The target was a RidA family protein from Halobacteria.

Target sequence: MRKTILGPDVGAGLDLFDGVEGVEQLPHSEAVAVDFPEYRRVFISGTAAIDADGSVVAPGEAVEQLRTILATIEEMLALVDGDMRDVVRMKLISEALSEEEYLGVCRVRESFLPEGHDPASTMIESDDVGLEGMRLEVDADAVVPNGEWELEHARRE

Starting minibinder: SADARYFIFLVRLMKRVVKDYENSPDPEARRAVEIMRRHIEFAHEHLNLKVFFRFLRERPEELEAIKKQISEYLRQ

Predicted complex (target, then binder):
Amino acid sequence: MRKTILGPDVGAGLDLFDGVEGVEQLPHSEAVAVDFPEYRRVFISGTAAIDADGSVVAPGEAVEQLRTILATIEEMLALVDGDMRDVVRMKLISEALSEEEYLGVCRVRESFLPEGHDPASTMIESDDVGLEGMRLEVDADAVVPNGEWELEHARRE
Amino acid sequence: SADARYFIFLVRLMKRVVKDYENSPDPEARRAVEIMRRHIEFAHEHLNLKVFFRFLRERPEELEAIKKQISEYLRQ
């Protein structure tokens, strides 16, 4: 059974803590993919809005940060031949959102999710997402089928 | 990226270590807490992982104090 660990090259910071057990390596992966006969299961760790230059994107601006996060998740899925259709569960962990921010978050999510493929979703409020100015992080679970999705919508009667 | 996760991980870890040792009677621990507070403040002032890691590299004596105190924290 094939397991793919998605982690970019170990960066410039890890060598600084050589010899400190538990810190000299990341305690987790960016994502893990597991191959099954008819699909691939993908587990995506909490993702934050940090760009390729190493900057926190749009500090304090939750809606713009979510846009960056979902684009990053989409890029990670592409590495395993998936896309946003394949996301089946999403967890959003954020500092408190105003009404305007909440609606903006919903609109950004909608813009990344193909029609009819809304994932199962949980939103959690937290006092601290990691750094001041970081408003949220998102993790996701995906199922990447070998073929096309057969999409069906069911209602409780 | 891995570097972004490590940046966030380190800042979170430093915050926990500061919280655990901020009232320690050990002067070496209090000094390490003061050092870590400055590094956390610097991280929040710049919000850039490359700038943060450079700040650590340029201050090797402070980095050693941080590493020592983190090691103590993780052993308890």

All structures and binding outcomes below were computed, and none was measured.

## Candidate 1: position 41

Binder glutamate 41, in helix 2 with no lasting target contact, was changed to aspartate. Predicted binding stayed about level, and the starting design remained the running best. Asp41 also made no steady contact, so shortening this acidic side chain probably mattered little.

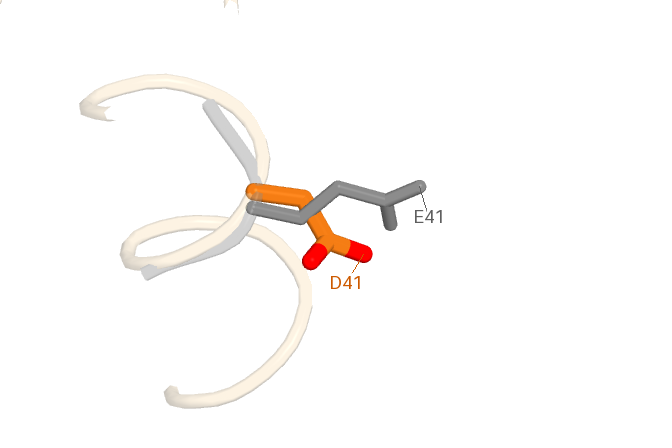
Glutamate 41 to aspartate, with the old side chain gray, the new one orange, and no target residue (blue in other close-ups) near enough to draw. Dashes in these pictures mark polar contacts in a single prediction; the text goes by what most predictions agree on, which may be fewer bonds.

## Candidate 2: positions 12 and 47

The replacements were arginine 12 to tyrosine and leucine 47 to serine. In helix 1, Arg12 had hydrogen-bonded to the backbone of target Val129 and touched Gly130. The loop residue Leu47 had paired backbones with target Val56 and packed against Val56 and Pro59. Computed binding fell sharply. No reliable bound arrangement emerged, so the lost arginine bond and the lost leucine bulk were both plausible causes.

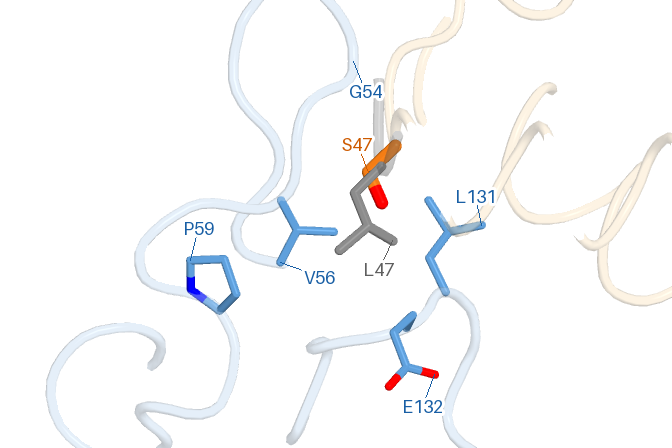
Leucine 47 to serine, with target Val56, Pro59 and Leu131.

## Candidate 3: positions 9 and 47

Phenylalanine 9, which lay against target Val23 from helix 1, became histidine, and leucine 47, beside target Val56 and Pro59, became tryptophan. The pair was predicted to weaken binding. His9 made no steady contact, while Trp47 shifted to target Gly54, Ser55 and Leu131 without the Val56 backbone pairing. The bulky ring may have displaced the loop, though the polar histidine could also have contributed.

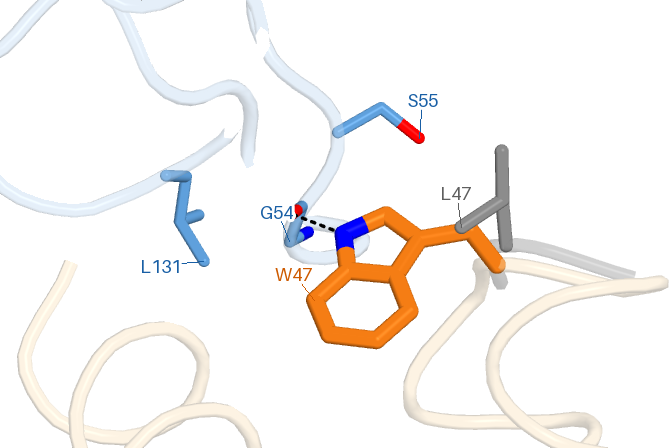
Leucine 47 to tryptophan, with the old binder overlaid on the new pose near target Gly54, Ser55 and Leu131.

## Candidate 4: positions 13 and 53

This candidate took leucine 13 to histidine and phenylalanine 53 to glycine. Leu13 had touched target Val23, and Phe53, in helix 3, had covered target Gly13 and Leu16. It ranked far lower, and the complex could not be modelled with confidence. Both replacements removed hydrophobic surface, and glycine may also have destabilized the helix.

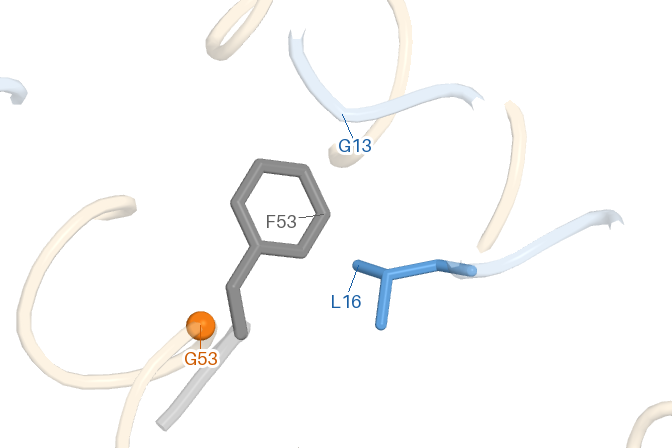
Phenylalanine 53 to glycine, with target Gly13 and Leu16.

## Candidate 5: positions 2 and 7

In helix 1, alanine 2 went to leucine and phenylalanine 7 to tyrosine. Ala2 had only grazed target Asp9, Leu26 and Glu30, while Phe7 had rested on target Leu131. Computed binding hardly moved, and the replacements were not kept. Leu2 reached target Pro8, and Tyr7 added Ile50 to its Leu131 contact, but the extra packing brought no evident benefit.

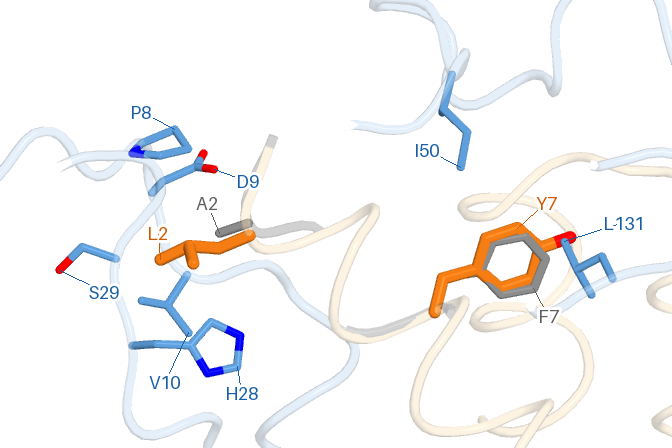
Alanine 2 to leucine and phenylalanine 7 to tyrosine, with target Pro8, Ile50 and Leu131.

## Candidate 6: positions 3 and 4

Aspartate 3, hydrogen-bonded to the backbone of target Gly11, was changed to leucine, and alanine 4, against target Ile50, to methionine. The candidate was predicted to bind more weakly. Met4 still met Ile50, but Leu3 only brushed target Asp9 and Ala12. Leucine's side chain cannot hydrogen-bond, which may explain the decline, although methionine was not tested separately.

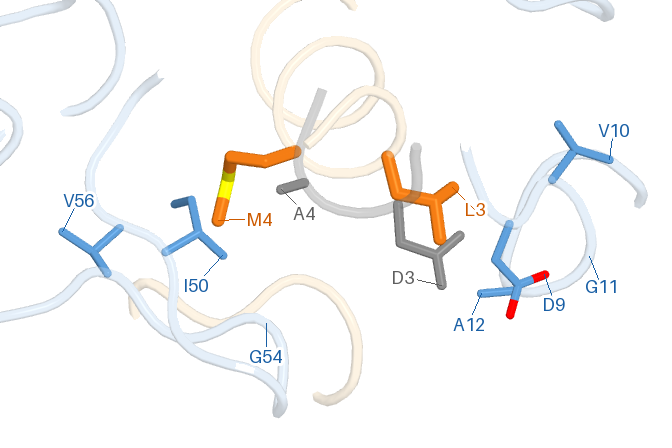
Aspartate 3 to leucine and alanine 4 to methionine, with target Gly11, Ala12 and Ile50.

## Candidate 7: position 49

Leucine 49, at the start of helix 3, was changed to methionine. It had packed against target Gly54 and shared a backbone hydrogen bond with it. The ranking was essentially unchanged, and the starting design stayed. Met49 kept these interactions, as might be expected of a similarly sized side chain at a main-chain contact.

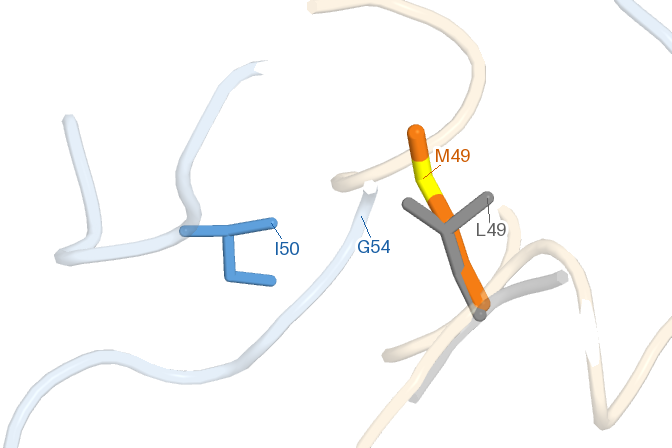
Leucine 49 to methionine, with target Ile50 and Gly54.

## Candidate 8: positions 49 and 57

Leucine 49, paired with target Gly54, became arginine, and arginine 57 became tyrosine. From helix 3, Arg57 had formed a salt bridge with target Asp15, bonded to the Ala12 backbone and touched Leu16. Computed binding went down. Arg49 preserved the Gly54 pairing, whereas Tyr57 retained only Leu16, making the lost polar contacts at position 57 the likelier cause.

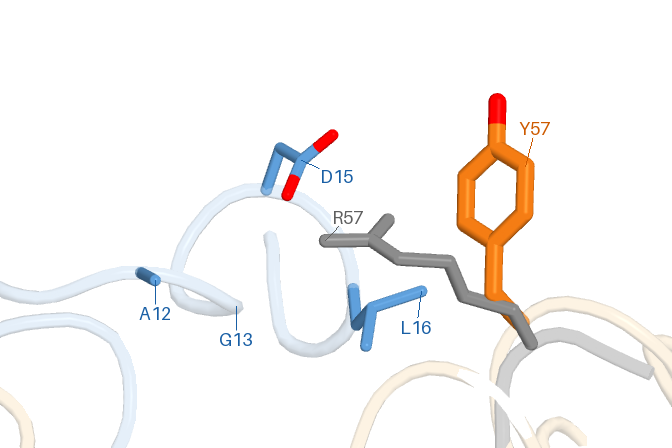
Arginine 57 to tyrosine, with target Ala12, Asp15 and Leu16.

## Candidate 9: position 67

Lysine 67, in helix 4, was changed to arginine. It had hydrogen-bonded to the backbones of target Leu16 and Asp18 and packed against Phe17 and Val20. This replacement was predicted to strengthen binding, and the candidate became the running best. Arg67 kept the same partners, but its broad guanidinium group may have engaged the backbone carbonyls better. Elsewhere, binder Asp3 gained contact with target Ala12, and binder Arg12 with target Asp128 and Val129.

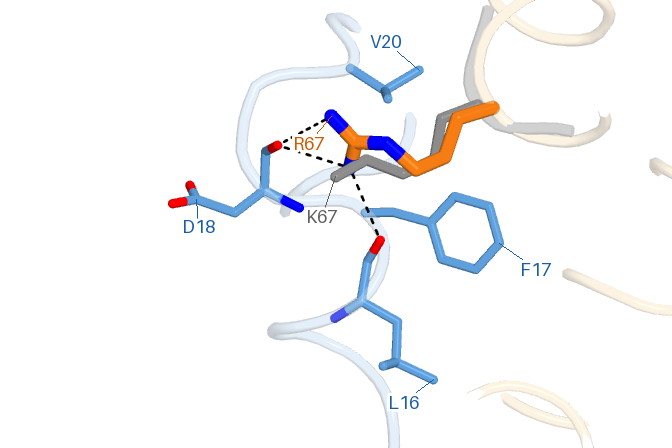
Lysine 67 to arginine, with target Leu16, Phe17, Asp18 and Val20.

## Candidate 10: positions 50 and 57

Helix 3 received lysine 50 to phenylalanine and arginine 57 to methionine. Lys50 had leaned on target Asp53, and Arg57 had engaged target Asp15 and Leu16. The result ranked lower than the running best. Phe50 covered target Asp53 and Gly54, and Met57 still touched Leu16, but the Asp15 salt bridge was gone, again suggesting that packing could not substitute for it.

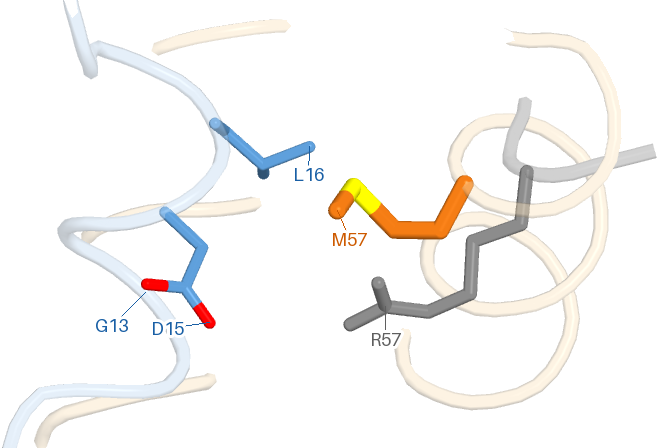
Arginine 57 to methionine, with target Asp15 and Leu16.

## Candidate 11: positions 48 and 57

Asparagine 48, a loop residue hydrogen-bonded to target Ser55 and the Asp53 backbone, went to aspartate. Arginine 57, the partner of target Asp15, went to lysine. Together they were predicted to weaken binding greatly. Asp48 kept Ser55 but lost the backbone bond, probably because a carboxylate cannot donate one, and its charge may have repelled Asp53. Lys57, though positive, touched Leu16 without forming the salt bridge.

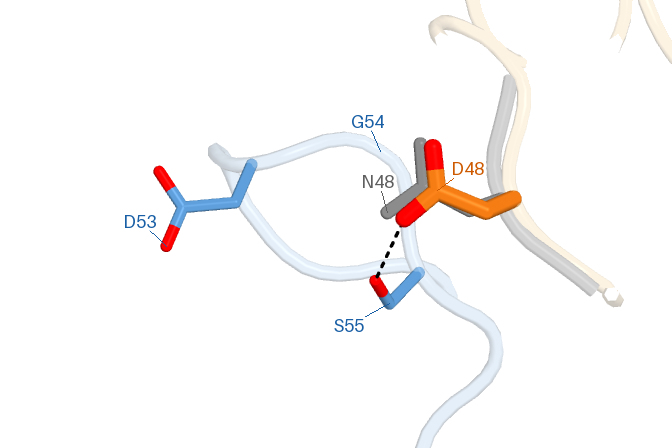
Asparagine 48 to aspartate, with target Asp53, Gly54 and Ser55.

## Candidate 12: positions 49 and 50

Leucine 49 to methionine was combined with lysine 50 to asparagine, at residues that had touched target Gly54 and Asp53, respectively. Predicted binding was much the same, and neither was carried forward. Met49 held the Gly54 pairing, while Asn50 traded packing for a hydrogen bond to the Asp53 backbone, apparently an even exchange.

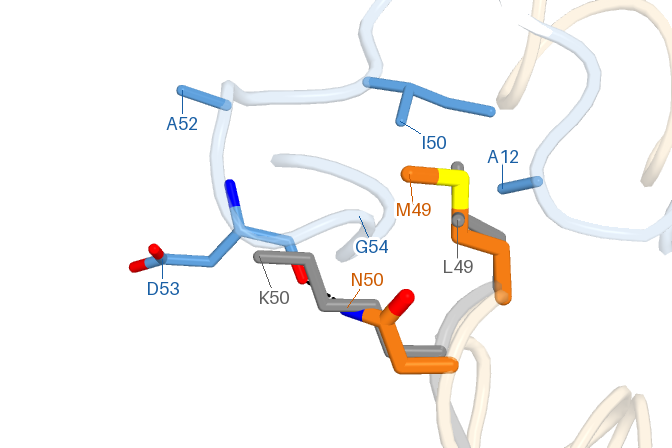
Leucine 49 to methionine and lysine 50 to asparagine, with target Asp53 and Gly54.

## Candidate 13: position 7

Phenylalanine 7, resting on target Leu131, was changed to histidine. The candidate was predicted to bind more weakly. His7 still reached Leu131, but a smaller, more polar ring probably suited that hydrophobic side chain less well. Nearby, binder Asp3 lost its bond to target Gly11, and binder Ile8 left target Ile50.

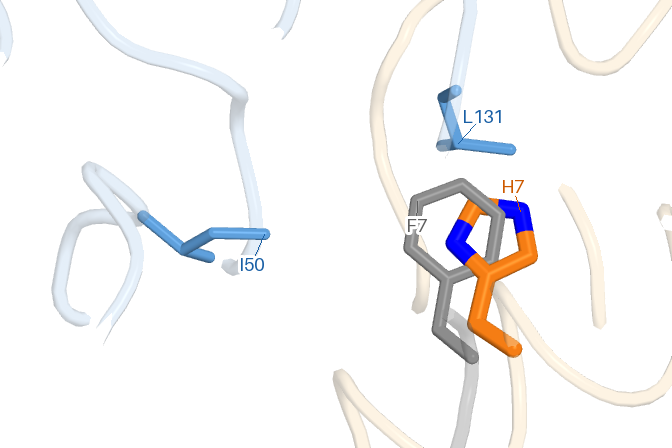
Phenylalanine 7 to histidine, with target Ile50 and Leu131.

## Candidate 14: positions 7 and 63

Phenylalanine 7, on target Leu131, became tryptophan. Leucine 63, which packed from helix 4 against target Leu16 and Phe17, became alanine. Computed binding showed no clear change, so the running best stood. Trp7 spread across target Ile50, Val56 and Leu131, while Ala63 lost steady contact. A gain and a loss may have cancelled, or neither may have mattered much.

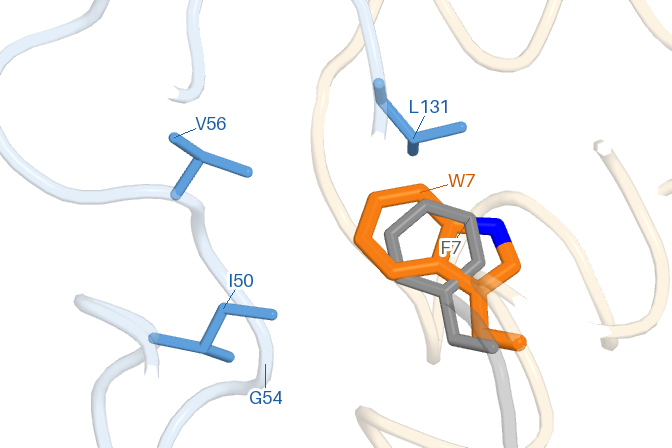
Phenylalanine 7 to tryptophan, with target Ile50, Val56 and Leu131.

## Candidate 15: positions 6 and 9

The replacements were tyrosine 6 to phenylalanine and phenylalanine 9 to tryptophan. Tyr6 had packed against target Gly13, Leu14, Val23 and Leu26 and bonded to the Val23 backbone; Phe9 had also touched Val23. Computed binding went up, making this the running best. Phe6 gave up the hydrogen bond and Leu26 but reached target Phe17, while Trp9 stayed on Val23. This hydrophobic patch may have preferred a ring without a hydroxyl, a larger neighbouring ring, or both.

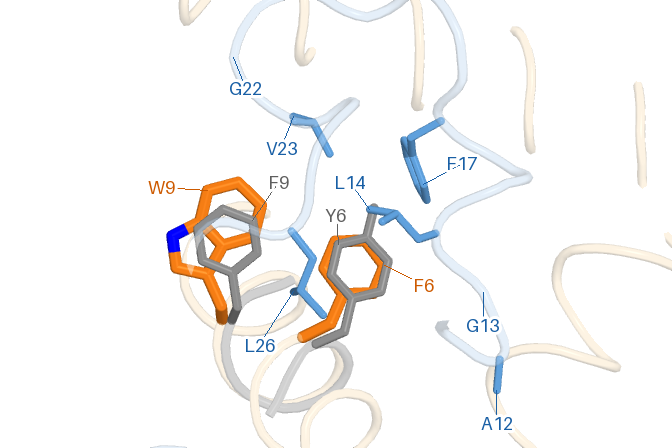
Tyrosine 6 to phenylalanine and phenylalanine 9 to tryptophan, with target Leu14, Phe17 and Val23.

## Candidate 16: positions 3 and 67

Aspartate 3, now bonded to the backbone of target Ala12, went to lysine. Arginine 67, bonded to the backbones of target Leu16 and Asp18, returned to lysine. This combination ranked lower. Lys3 merely touched target Gly11, and Lys67 lost the Asp18 bond. The reversion probably undid the earlier gain, and losing the aspartate's hydrogen bond may have added to the cost.

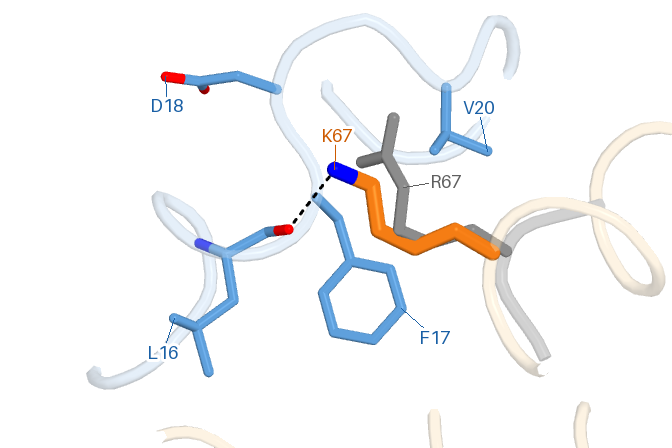
Arginine 67 to lysine, with target Leu16, Phe17, Asp18 and Val20.

## Candidate 17: positions 6 and 67

Phenylalanine 6, set among target Gly13, Leu14, Phe17 and Val23, was changed to methionine, and arginine 67, at the target's Leu16 and Asp18 backbones, to aspartate. The candidate was predicted to bind far more weakly. Met6 lost Val23, and Asp67 kept its packing but neither backbone bond. An acid facing carbonyl oxygens was likely unfavorable, though the missing aromatic ring could have shared the blame.

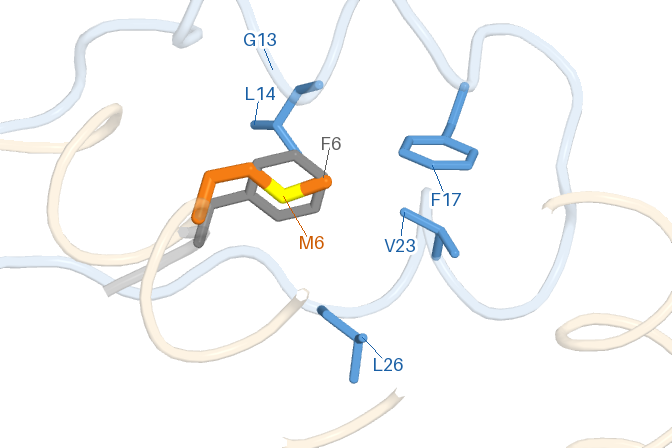
Phenylalanine 6 to methionine, with target Gly13, Leu14, Phe17 and Val23.

## Candidate 18: positions 12 and 66

Arginine 12 to lysine was paired with isoleucine 66 to lysine. Arg12 had bonded to the backbone of target Asp128 and touched Gly130, while Ile66, in helix 4, had just skimmed target Phe17. Predicted binding declined. Lys12 lay against target Val129 and Gly130 without the hydrogen bond, and Lys66 met Phe17. Either that lost bond or the new charge beside a hydrophobic ring might have been responsible.

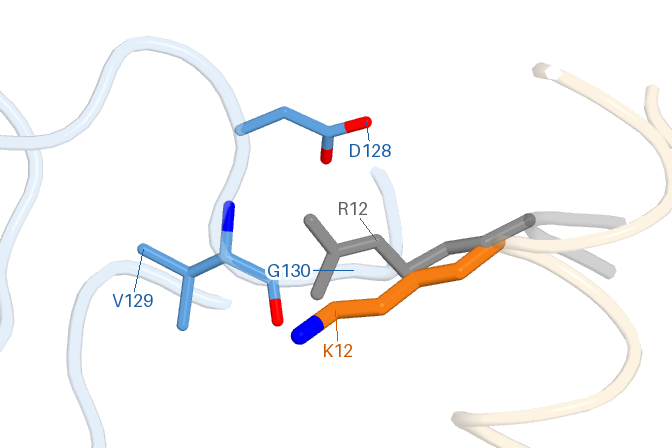
Arginine 12 to lysine, with target Asp128, Val129 and Gly130.

## Candidate 19: positions 44 and 50

Histidine 44 became asparagine, and lysine 50 became tyrosine. From helix 2, His44 had packed against target Leu131 and Glu132 and bonded to the Glu132 backbone; Lys50 had touched target Asp53 and bonded to the Ala52 backbone. The candidate was predicted to bind more tightly and became the running best. Asn44 kept the Glu132 interactions but not Leu131. Tyr50 gave up the Ala52 bond and lay across target Ala12, Asp53 and Gly54. Spanning these two target loops may have helped, but neither replacement was tested alone.

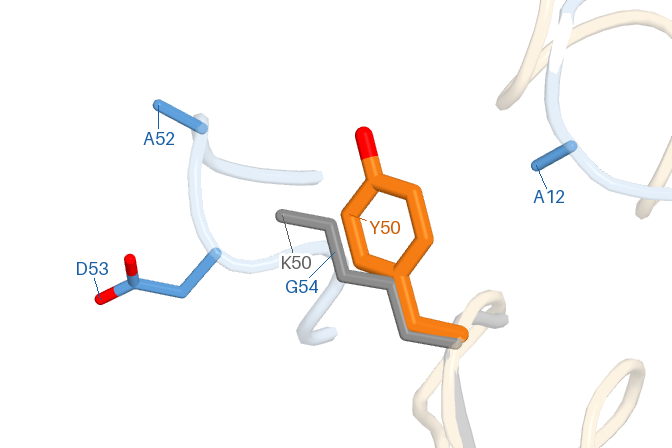
Lysine 50 to tyrosine, with target Ala12, Ala52, Asp53 and Gly54.

## The resulting design

Candidate 19 was the overall best, ranking far higher than the start with a confidently modelled interface. It carried tyrosine 6 to phenylalanine, phenylalanine 9 to tryptophan, histidine 44 to asparagine, lysine 50 to tyrosine and lysine 67 to arginine.

Final sequence: SADARFFIWLVRLMKRVVKDYENSPDPEARRAVEIMRRHIEFANEHLNLYVFFRFLRERPEELEAIRKQISEYLRQ

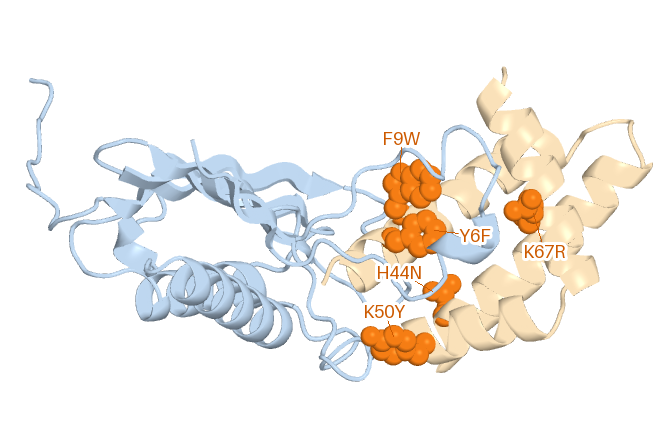
The final complex, with the target pale blue, the binder pale orange and side chains that differ from the start as orange spheres.

## What the predictions favored

The predictions favored hydrophobic cover for the target's Leu14, Leu16, Phe17 and Val23, supplied by binder Phe6, Trp9, Leu10, Leu56 and Leu63, with Phe53 over neighbouring Gly13. Target Leu131 suited a large aromatic at binder position 7. Along the target stretch from Asp53 to Pro59, the favored arrangement was leucine at binder position 47, an amide at 48 and backbone pairing at 49, where methionine served as well as leucine. Tyrosine at 50 and asparagine at 44 were favored as a pair.

Among polar contacts, the clearest preference was for binder Arg67 against the backbones of target Leu16 and Asp18. Binder Arg57, facing target Asp15, and binder Asp3, at the target's Gly11 and Ala12 backbones, also appeared worth keeping. So did binder Arg12, although it had no steady contact in the final model. These three were only ever replaced alongside another residue.

The predictions argued against histidine at binder position 7 and, less directly, against acids at 48 or 67, lysine in place of the interface arginines, serine or tryptophan at 47, and small or polar residues at 9, 13 and 53. Added contact did not always raise computed binding, particularly when a hydrogen bond or salt bridge was lost elsewhere.